Engineer: A valine stands between a glycine and a proline on a loop of our target, an archaeal 6-pyruvoyl tetrahydropterin synthase, and a 92-residue minibinder is modelled against it.

The target is: MYATTVLTDFVAQHYLTVPDPGPEGVPHSHRFEVELTFRGPELNEYDYLVDIDDAEAALADLADRYRDELLNDLPEFEGDNPSVERFARVIFERVTDAVTDETVGELAVTVWEDDAAAATYDAPV

The starting binder is: LNRDGDYYIYYLLILKQSDRVYSILQKIADIVEEEFPGYVDVELEEYGGYVEAYLYIAPEAYQEAARKFFYLAKDNKLKFLEIRAEPVPAPR

Predicted structure:
Amino acid sequence: MYATTVLTDFVAQHYLTVPDPGPEGVPHSHRFEVELTFRGPELNEYDYLVDIDDAEAALADLADRYRDELLNDLPEFEGDNPSVERFARVIFERVTDAVTDETVGELAVTVWEDDAAAATYDAPV
Amino acid sequence: LNRDGDYYIYYLLILKQSDRVYSILQKIADIVEEEFPGYVDVELEEYGGYVEAYLYIAPEAYQEAARKFFYLAKDNKLKFLEIRAEPVPAPR
Repeated sequence: MYATTVLTDFVAQHYLTVPDPGPEGVPHSHRFEVELTFRGPELNEYDYLVDIDDAEAALADLADRYRDELLNDLPEFEGDNPSVERFARVIFERVTDAVTDETVGELAVTVWEDDAAAATYDAPV
Repeated sequence: LNRDGDYYIYYLLILKQSDRVYSILQKIADIVEEEFPGYVDVELEEYGGYVEAYLYIAPEAYQEAARKFFYLAKDNKLKFLEIRAEPVPAPR
């Protein structure tokens, strides 16, 4: 399997909606690092797994959508606790809607909320 | 956790200084302190090109007061460099 990894970061806010959330129950910020790993068995006619322009556009779109936003107020999180796990899945869905290269069979989205903690959503596309 | 069962929530917002940021935050601080009398103490500092807002909030008012402050700042188009919260012991 070939793999192509790209990454971006941005500062955004969220609050946790679990029972008894403590201080994290009001808006607070993280520098989120988002890592996209595209995987597939074959390359296209130009010997790429994913078109670089598509990958760069996907990263720019993520930063444009989420930078300086409160995740809880965005429609893609309506009714959900915007945990790092949920954010990874939301990003997965947004990226797979935008990046439709036939050579890509899988995407893994890893979101770091600090230097020590991350969550991954990994699925076929 | 509290010392002697009492604690406050420390809510810190850090913003880049500009001509209007401090004055906007002061108006917001006045609004929030008036709405939650005795439950919120707001201190603002300008330092090194930044404005820092320090809120000490009683736990029973924390959710409402911190959210009110945050949304008033967001509605005024203020940009946040860092926002953090943690429990701190109340002075005795």

How do they meet?

Analyst: That valine, the target's Val26, touches the binder's Tyr11 on strand 1 and Tyr62, Gln63, Ala66 and Arg67 on helix 2. The binder's strand 4 makes backbone hydrogen bonds with the target's Ser29. All structures and outcomes here are computed, with no experiment behind them. Each variant carries substitutions in the binder and is compared with the template, the best design so far.

Engineer: True or false: arginine in place of Gln63, with threonine in place of Ala66, changes predicted binding very little.

Analyst: False; predicted binding deteriorates sharply. Both original residues rest against the target's Val26, and the variant cannot be placed reliably. Larger side chains may crowd that valine, though either could be responsible.

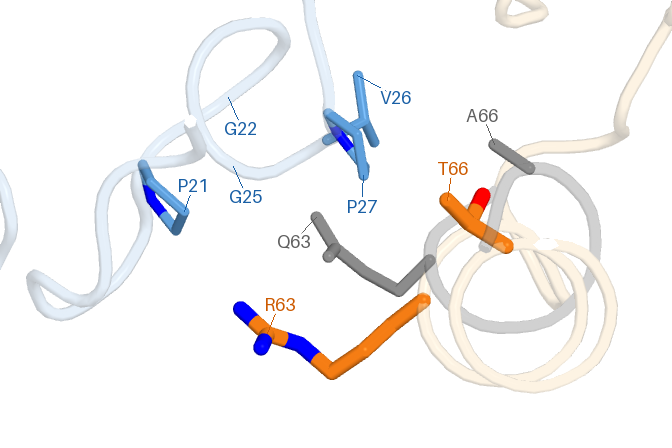
Arginine in place of Gln63 and threonine in place of Ala66 near the target's Val26, with old side chains gray, new ones orange and target residues blue. The close-ups each come from a single predicted structure, whose polar contacts are dashed; the text follows the consensus of the predictions, so the two can differ.

Engineer: Is glutamine in place of Tyr62, with tyrosine in place of Glu86, expected to increase affinity?

Analyst: No; a large decrease is expected, with no dependable binding arrangement. Tyr62 covers the target's Pro23 and Val26 and hydrogen-bonds to that proline's backbone, while Glu86 on strand 4 only grazes the proline. Losing the Tyr62 ring seems the likelier cause.

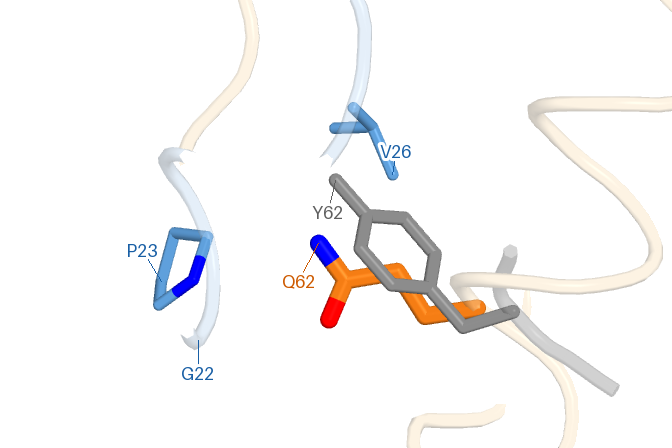
Glutamine in place of Tyr62, beside the target's Gly22, Pro23 and Val26.

Engineer: Which is predicted to bind more tightly, the template or a variant with phenylalanine in place of Arg67 and leucine in place of Ile83?

Analyst: The variant, by prediction, so it becomes the template. Phe67 gives up arginine's hydrogen bond to the target's Gly25 backbone, but keeps the target's Tyr15 and Val26 and adds its Pro27. On strand 4, Leu83 also reaches that proline, retaining the target's His28 and Ser29. The binder's Gln63 picks up the glycine bond, and its Tyr10 takes over Tyr11's contacts. A ring plausibly suits this nonpolar patch, though neither substitution is tested alone.

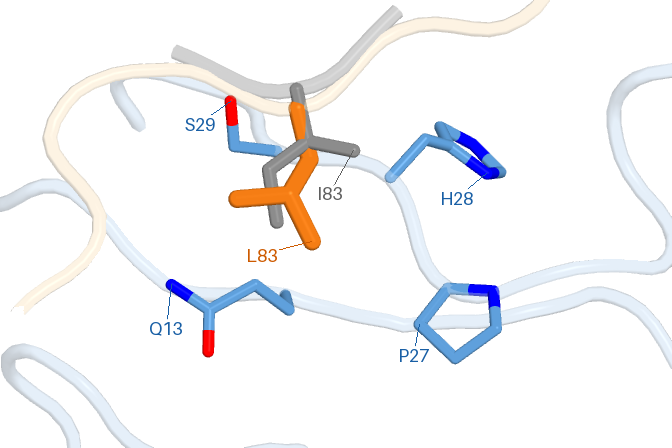
Leucine in place of Ile83, with the target's Gln13, Pro27, His28 and Ser29.

Engineer: Would glutamate in place of Gln63, leucine in place of Phe67 and alanine in place of Glu86 be worth keeping?

Analyst: No, predicted binding declines steeply. Glu63 loses the hydrogen bond to the target's Gly25, Leu67 no longer reaches the target's Val26, and Ala86 drops a marginal contact. A looser hold around the valine may explain it.

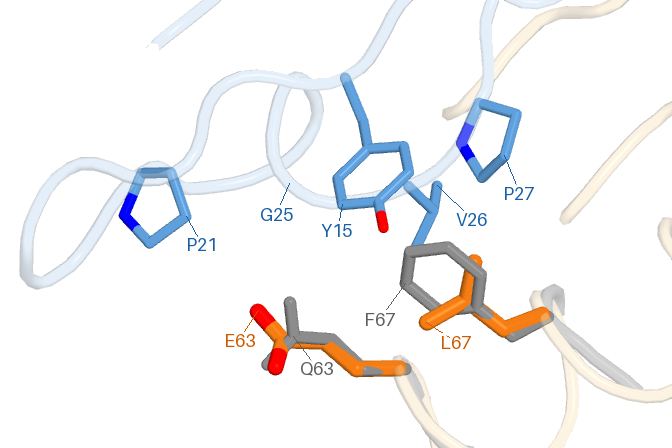
Leucine in place of Phe67 and glutamate in place of Gln63, near the target's Tyr15, Gly25 and Val26.

Engineer: True or false: modelled binding changes little with arginine in place of Gln17, tyrosine in place of Phe70 and isoleucine in place of Leu83.

Analyst: True, by prediction, so the template stays. Tyr70 on helix 2 keeps the target's Pro27 and Leu70 and adds a hydrogen bond to its Gln13. Ile83 trades that proline for that glutamine, and loop residue 17 makes no lasting contact either way. The new bond brings no evident net gain.

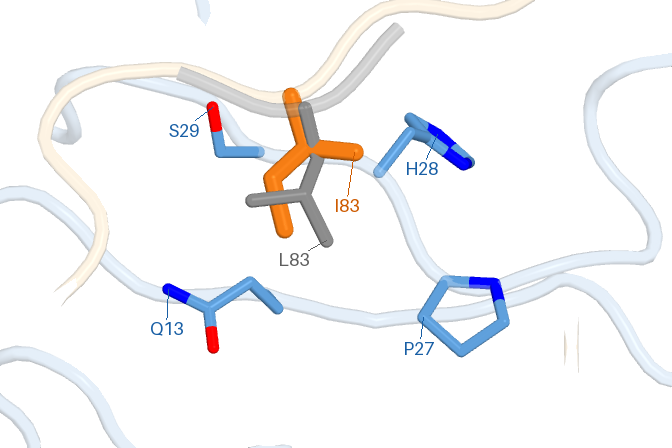
Isoleucine in place of Leu83, with the target's Gln13, Pro27, His28 and Ser29.

Engineer: Is affinity expected to rise with glutamine in place of Tyr62, phenylalanine in place of Tyr71 and arginine in place of Phe80?

Analyst: No; a large fall is expected, and the binder's placement becomes uncertain. The variant removes the Tyr62 ring and, also on helix 2, the Tyr71 hydroxyl suited to bonding with the target's Asp73. Loop residue Phe80 has only glancing contacts, so the tyrosines are the stronger suspects.

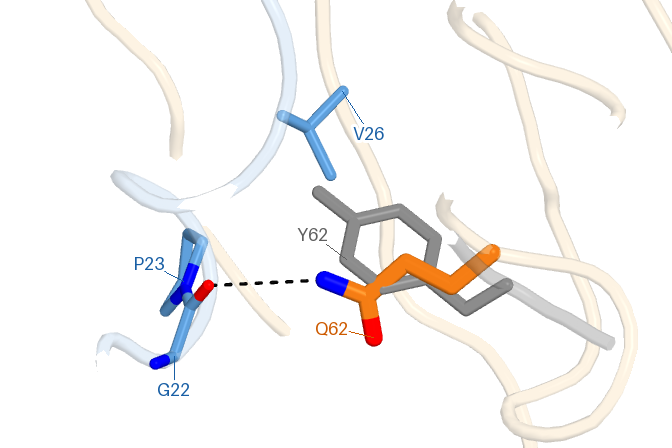
Glutamine in place of Tyr62, near the target's Pro23 and Val26.

Engineer: Compare the template with a variant carrying arginine in place of Tyr71, tryptophan in place of Phe80 and valine in place of Ala85. Which is expected to bind more tightly?

Analyst: The template is predicted to. Arg71 forms a salt bridge with the target's Asp73 but leaves its Leu70. Trp80 meets the target's Gln13, and Val85 on strand 4 still touches the target's Pro23. Charge pairing may not repay the lost ring packing.

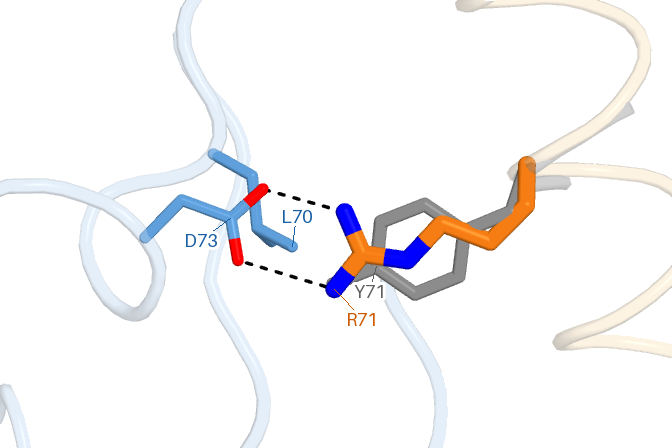
Arginine in place of Tyr71, with the target's Leu70 and Asp73.

Engineer: Would glutamate in place of Tyr10, serine in place of Ala66 and histidine in place of Tyr71 be worth adopting?

Analyst: No, modelled binding declines. Glu10 loses the target's Val26 and Pro27, although the binder's Tyr11 steps in, and Ser66 still meets the valine. His71 loses the target's Asp73 and only brushes its Leu70, perhaps because the smaller ring falls short.

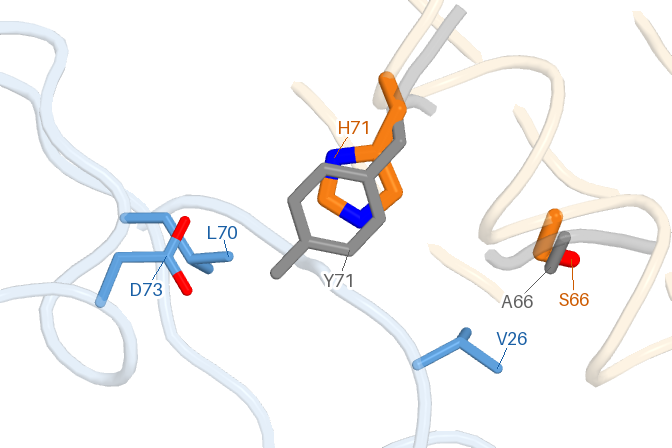
Histidine in place of Tyr71 and serine in place of Ala66, with the target's Val26, Leu70 and Asp73.

Engineer: True or false: isoleucine in place of Phe67, with arginine in place of Lys74, makes little difference to predicted binding.

Analyst: False; computed binding deteriorates. Ile67 keeps the target's Tyr15 and Pro27 but misses its Val26, as leucine does. Position 74 on helix 2 switches its salt bridge from the target's Glu69 to its Asp73. The shorter reach at 67 is a plausible cause.

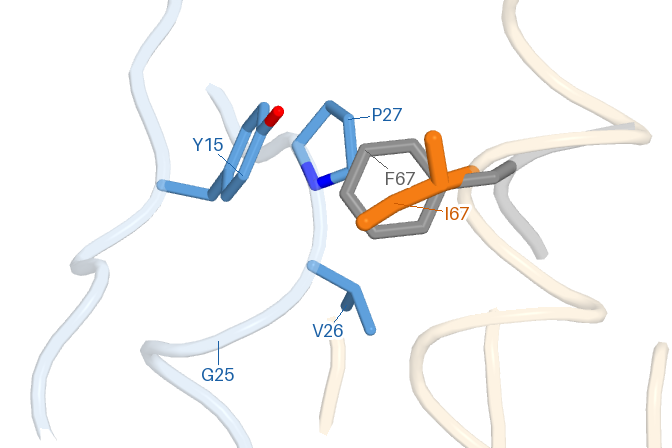
Isoleucine in place of Phe67, near the target's Tyr15, Val26 and Pro27.

Engineer: Is tyrosine in place of both Leu81 and Leu83 expected to increase affinity?

Analyst: No; a large decrease is expected. Position 81 on strand 4 only skims the target's Val11 either way. Tyr83 loses the target's Pro27 and His28 and the backbone bonds to its Ser29, suggesting that added bulk pushes the paired strands apart.

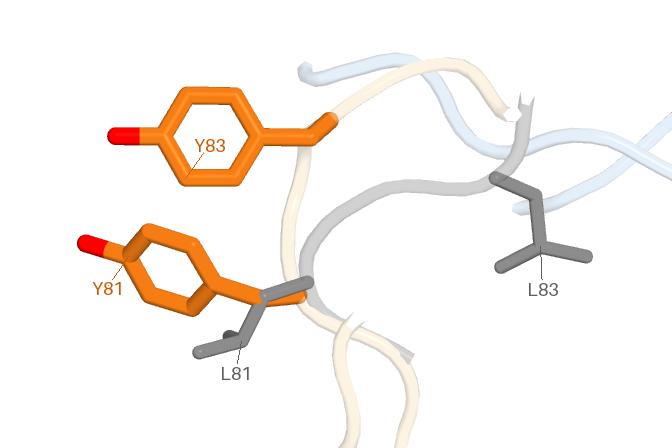
Tyrosine in place of Leu81 and Leu83, with the old binder laid onto the new pose.

Engineer: Which is predicted to bind better, the template or a variant with glutamate in place of Phe70 and methionine in place of Ala85?

Analyst: The template, by a wide predicted margin; the variant has no trustworthy fit. Glutamate would bring charge to where Phe70 meets the target's nonpolar Pro27 and Leu70, and methionine may be too long where Ala85 meets the target's Pro23.

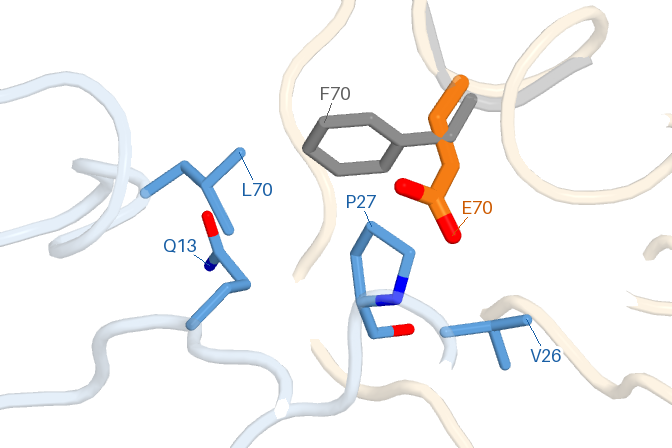
Glutamate in place of Phe70, laid onto the earlier design's pose near the target's Gln13, Pro27 and Leu70.

Engineer: Would isoleucine in place of Gln63 and aspartate in place of Ala66 be worth keeping?

Analyst: No, predicted binding drops greatly, leaving the geometry unresolved. Isoleucine lacks the amide with which Gln63 can bond to the target's Gly25, and aspartate would press a charge against the target's Val26. Either could be costly.

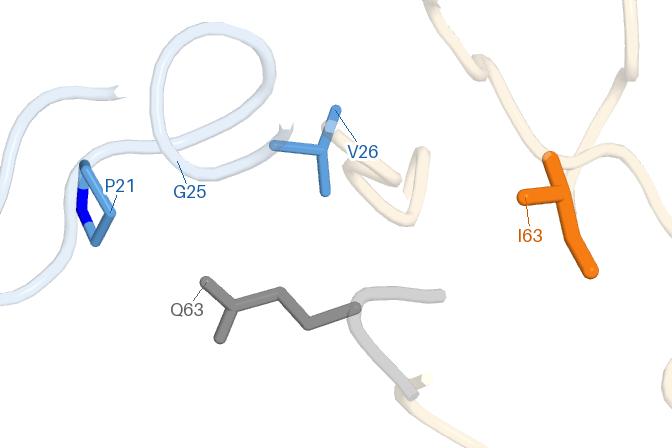
Isoleucine in place of Gln63, laid onto the earlier design's pose near the target's Pro21, Gly25 and Val26.

Engineer: True or false: alanine in place of Leu25, tyrosine in place of Phe70 and isoleucine in place of Leu83 leave computed binding much the same.

Analyst: False; predicted binding improves, and this becomes the template. Tyr70 again hydrogen-bonds to the target's Gln13, Ile83 touches that glutamine too, and the binder's Phe80 gains a backbone hydrogen bond with the target's Asp68. The same pair gives no gain alongside Arg17, so having Ala25 or keeping Gln17 appears to matter. Neither that loop position nor position 25 on helix 1 steadily touches the target, so direct contacts do not explain why.

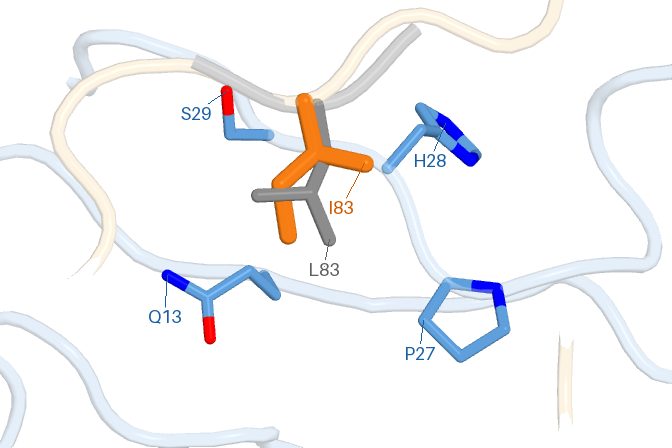
Isoleucine in place of Leu83, beside the target's Gln13, His28 and Ser29.

Engineer: Is arginine in place of Tyr10, with leucine in place of Lys79, expected to increase affinity?

Analyst: No; a decrease is expected. Arg10 surrenders the target's Val26 and Pro27 to the binder's Tyr11, and loop residue 79 loses its faint touch on the target's Asp68. Phe80's bond to that aspartate also goes, as does Lys74's salt bridge with the target's Glu69. A weaker hold on this acidic stretch may contribute.

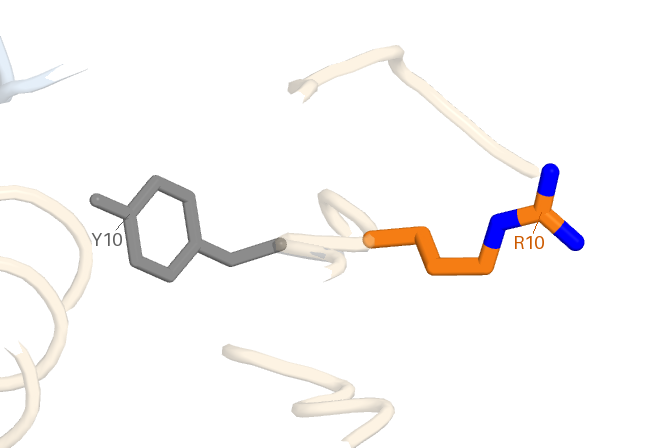
Arginine in place of Tyr10, with the old binder laid onto the new pose.

Engineer: Compare the template with a variant carrying phenylalanine in place of Tyr70 and lysine in place of Arg84. Which has the higher predicted affinity?

Analyst: The template, as modelled. Phe70 keeps the same packing partners but cannot hydrogen-bond to the target's Gln13. Position 84 on strand 4 has no stable contact before or after, which points toward the missing hydroxyl without isolating it.

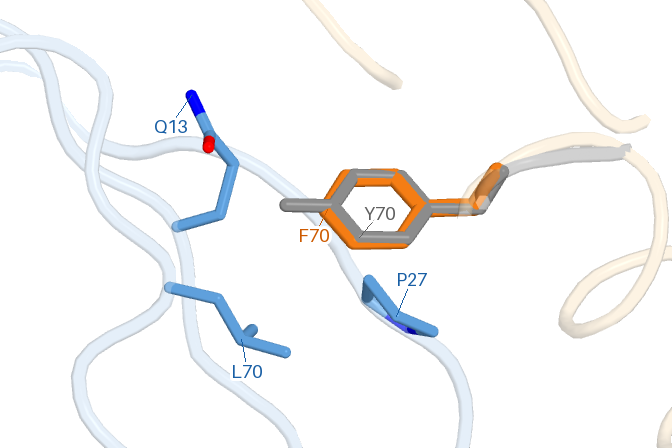
Phenylalanine in place of Tyr70, with the target's Gln13, Pro27 and Leu70.

Engineer: Would methionine in place of Tyr70, isoleucine in place of Tyr71 and tyrosine in place of Phe80 be worth adopting?

Analyst: No, computed binding declines heavily, and no convincing complex emerges. The two original tyrosines share the target's Leu70 and bond to its Gln13 and Asp73. Removing both probably matters more than changing Phe80, whose bond to the target's Asp68 involves backbone.

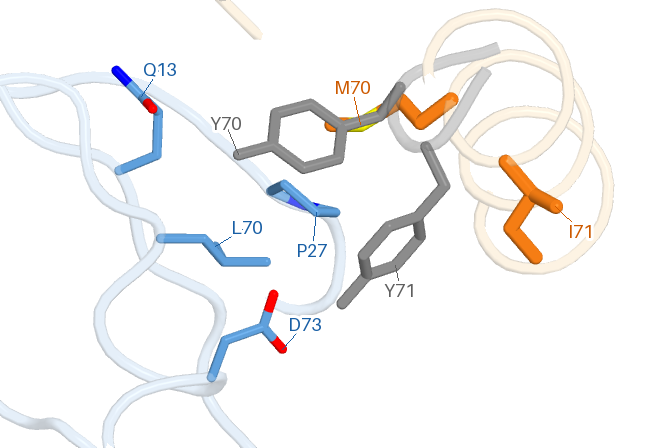
Methionine in place of Tyr70 and isoleucine in place of Tyr71, near the target's Gln13, Leu70 and Asp73.

Engineer: True or false: modelled binding hardly changes with tryptophan in place of Tyr62, isoleucine in place of Phe67 and glutamine in place of Tyr70.

Analyst: False; predicted binding is far poorer, and the new contacts cannot be read reliably. Between them, the original rings cover the target's Val26 and Pro27. Enlarging one and removing the others probably spoils that fit.

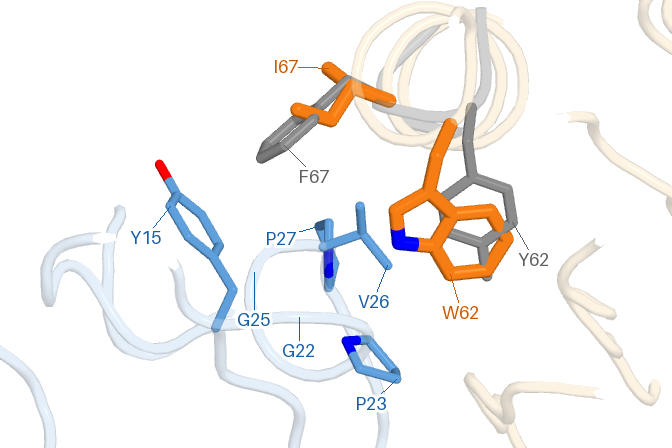
Tryptophan in place of Tyr62 and isoleucine in place of Phe67, near the target's Tyr15, Pro23 and Val26.

Engineer: Is leucine in place of Phe67, with isoleucine in place of Leu81, expected to raise affinity?

Analyst: No; a large decrease is expected. Leu67 again misses the target's Val26, and the binder's Tyr70 stops packing against the target's Gln13. Position 81 remains marginal, so the lost ring is the likelier explanation.

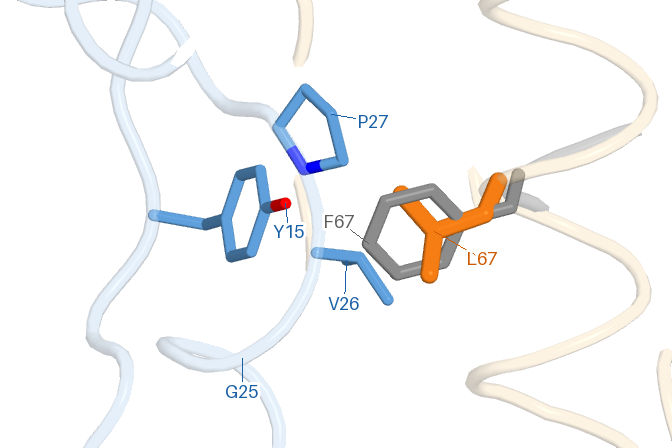
Leucine in place of Phe67, with the target's Tyr15, Val26 and Pro27.

Engineer: Which is expected to bind more tightly, the template or a variant with methionine in place of Phe67, asparagine in place of Lys79 and lysine in place of Ile83?

Analyst: The template is predicted to, by far; the variant finds no clear seat. It loses the Phe67 ring and the Lys79 charge near the target's Asp68, and puts a charge where Ile83 lies against the target's Gln13 and His28. Any of these could contribute.

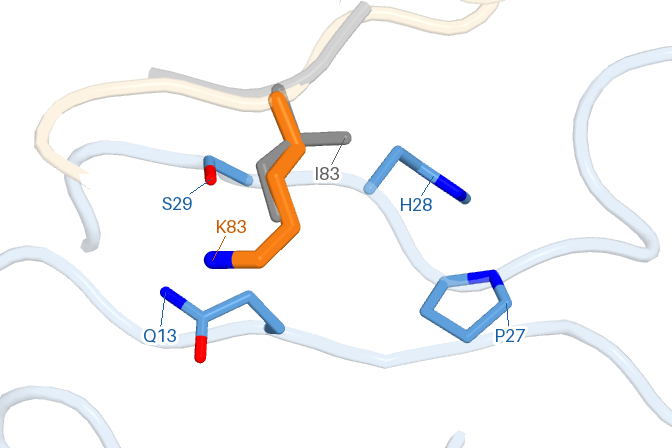
Lysine in place of Ile83, near the target's Gln13, His28 and Ser29.

Engineer: Which design ranks highest overall?

Analyst: The one with alanine in place of Leu25, phenylalanine in place of Arg67 and tyrosine in place of Phe70, with Ile83 as at the start. It is predicted to bind far better than the starting binder, through a confidently modelled interface.

Its sequence is: LNRDGDYYIYYLLILKQSDRVYSIAQKIADIVEEEFPGYVDVELEEYGGYVEAYLYIAPEAYQEAAFKFYYLAKDNKLKFLEIRAEPVPAPR

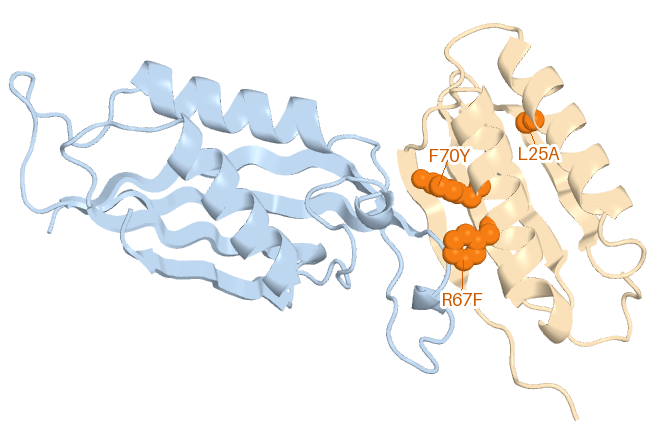
The whole final complex, with the target pale blue, the binder pale orange and side chains that differ from the start as orange spheres.

Engineer: What does this target want from a binder?

Analyst: Since the substitutions come in groups, preferences at single positions are inferences. The predictions favor enclosing the target's Val26 with the binder's aromatic Tyr10, Tyr62 and Phe67, a neutral Gln63 and a small Ala66. They favor tyrosines at binder positions 70 and 71, with rings against the target's Leu70 and hydrogen bonds to its Gln13 and Asp73. The binder's Lys74 and Phe80 hold the target's Glu69 and Asp68. Isoleucine or leucine at binder position 83 preserves backbone pairing with the target's Ser29, while the compact Ala85 and Pro87 meet the target's Pro23.

The predictions argue against aliphatic replacements for the binder's Phe67, charge or branching at 66, tyrosine or lysine at 83, and giving up the rings at 62, 70 and 71.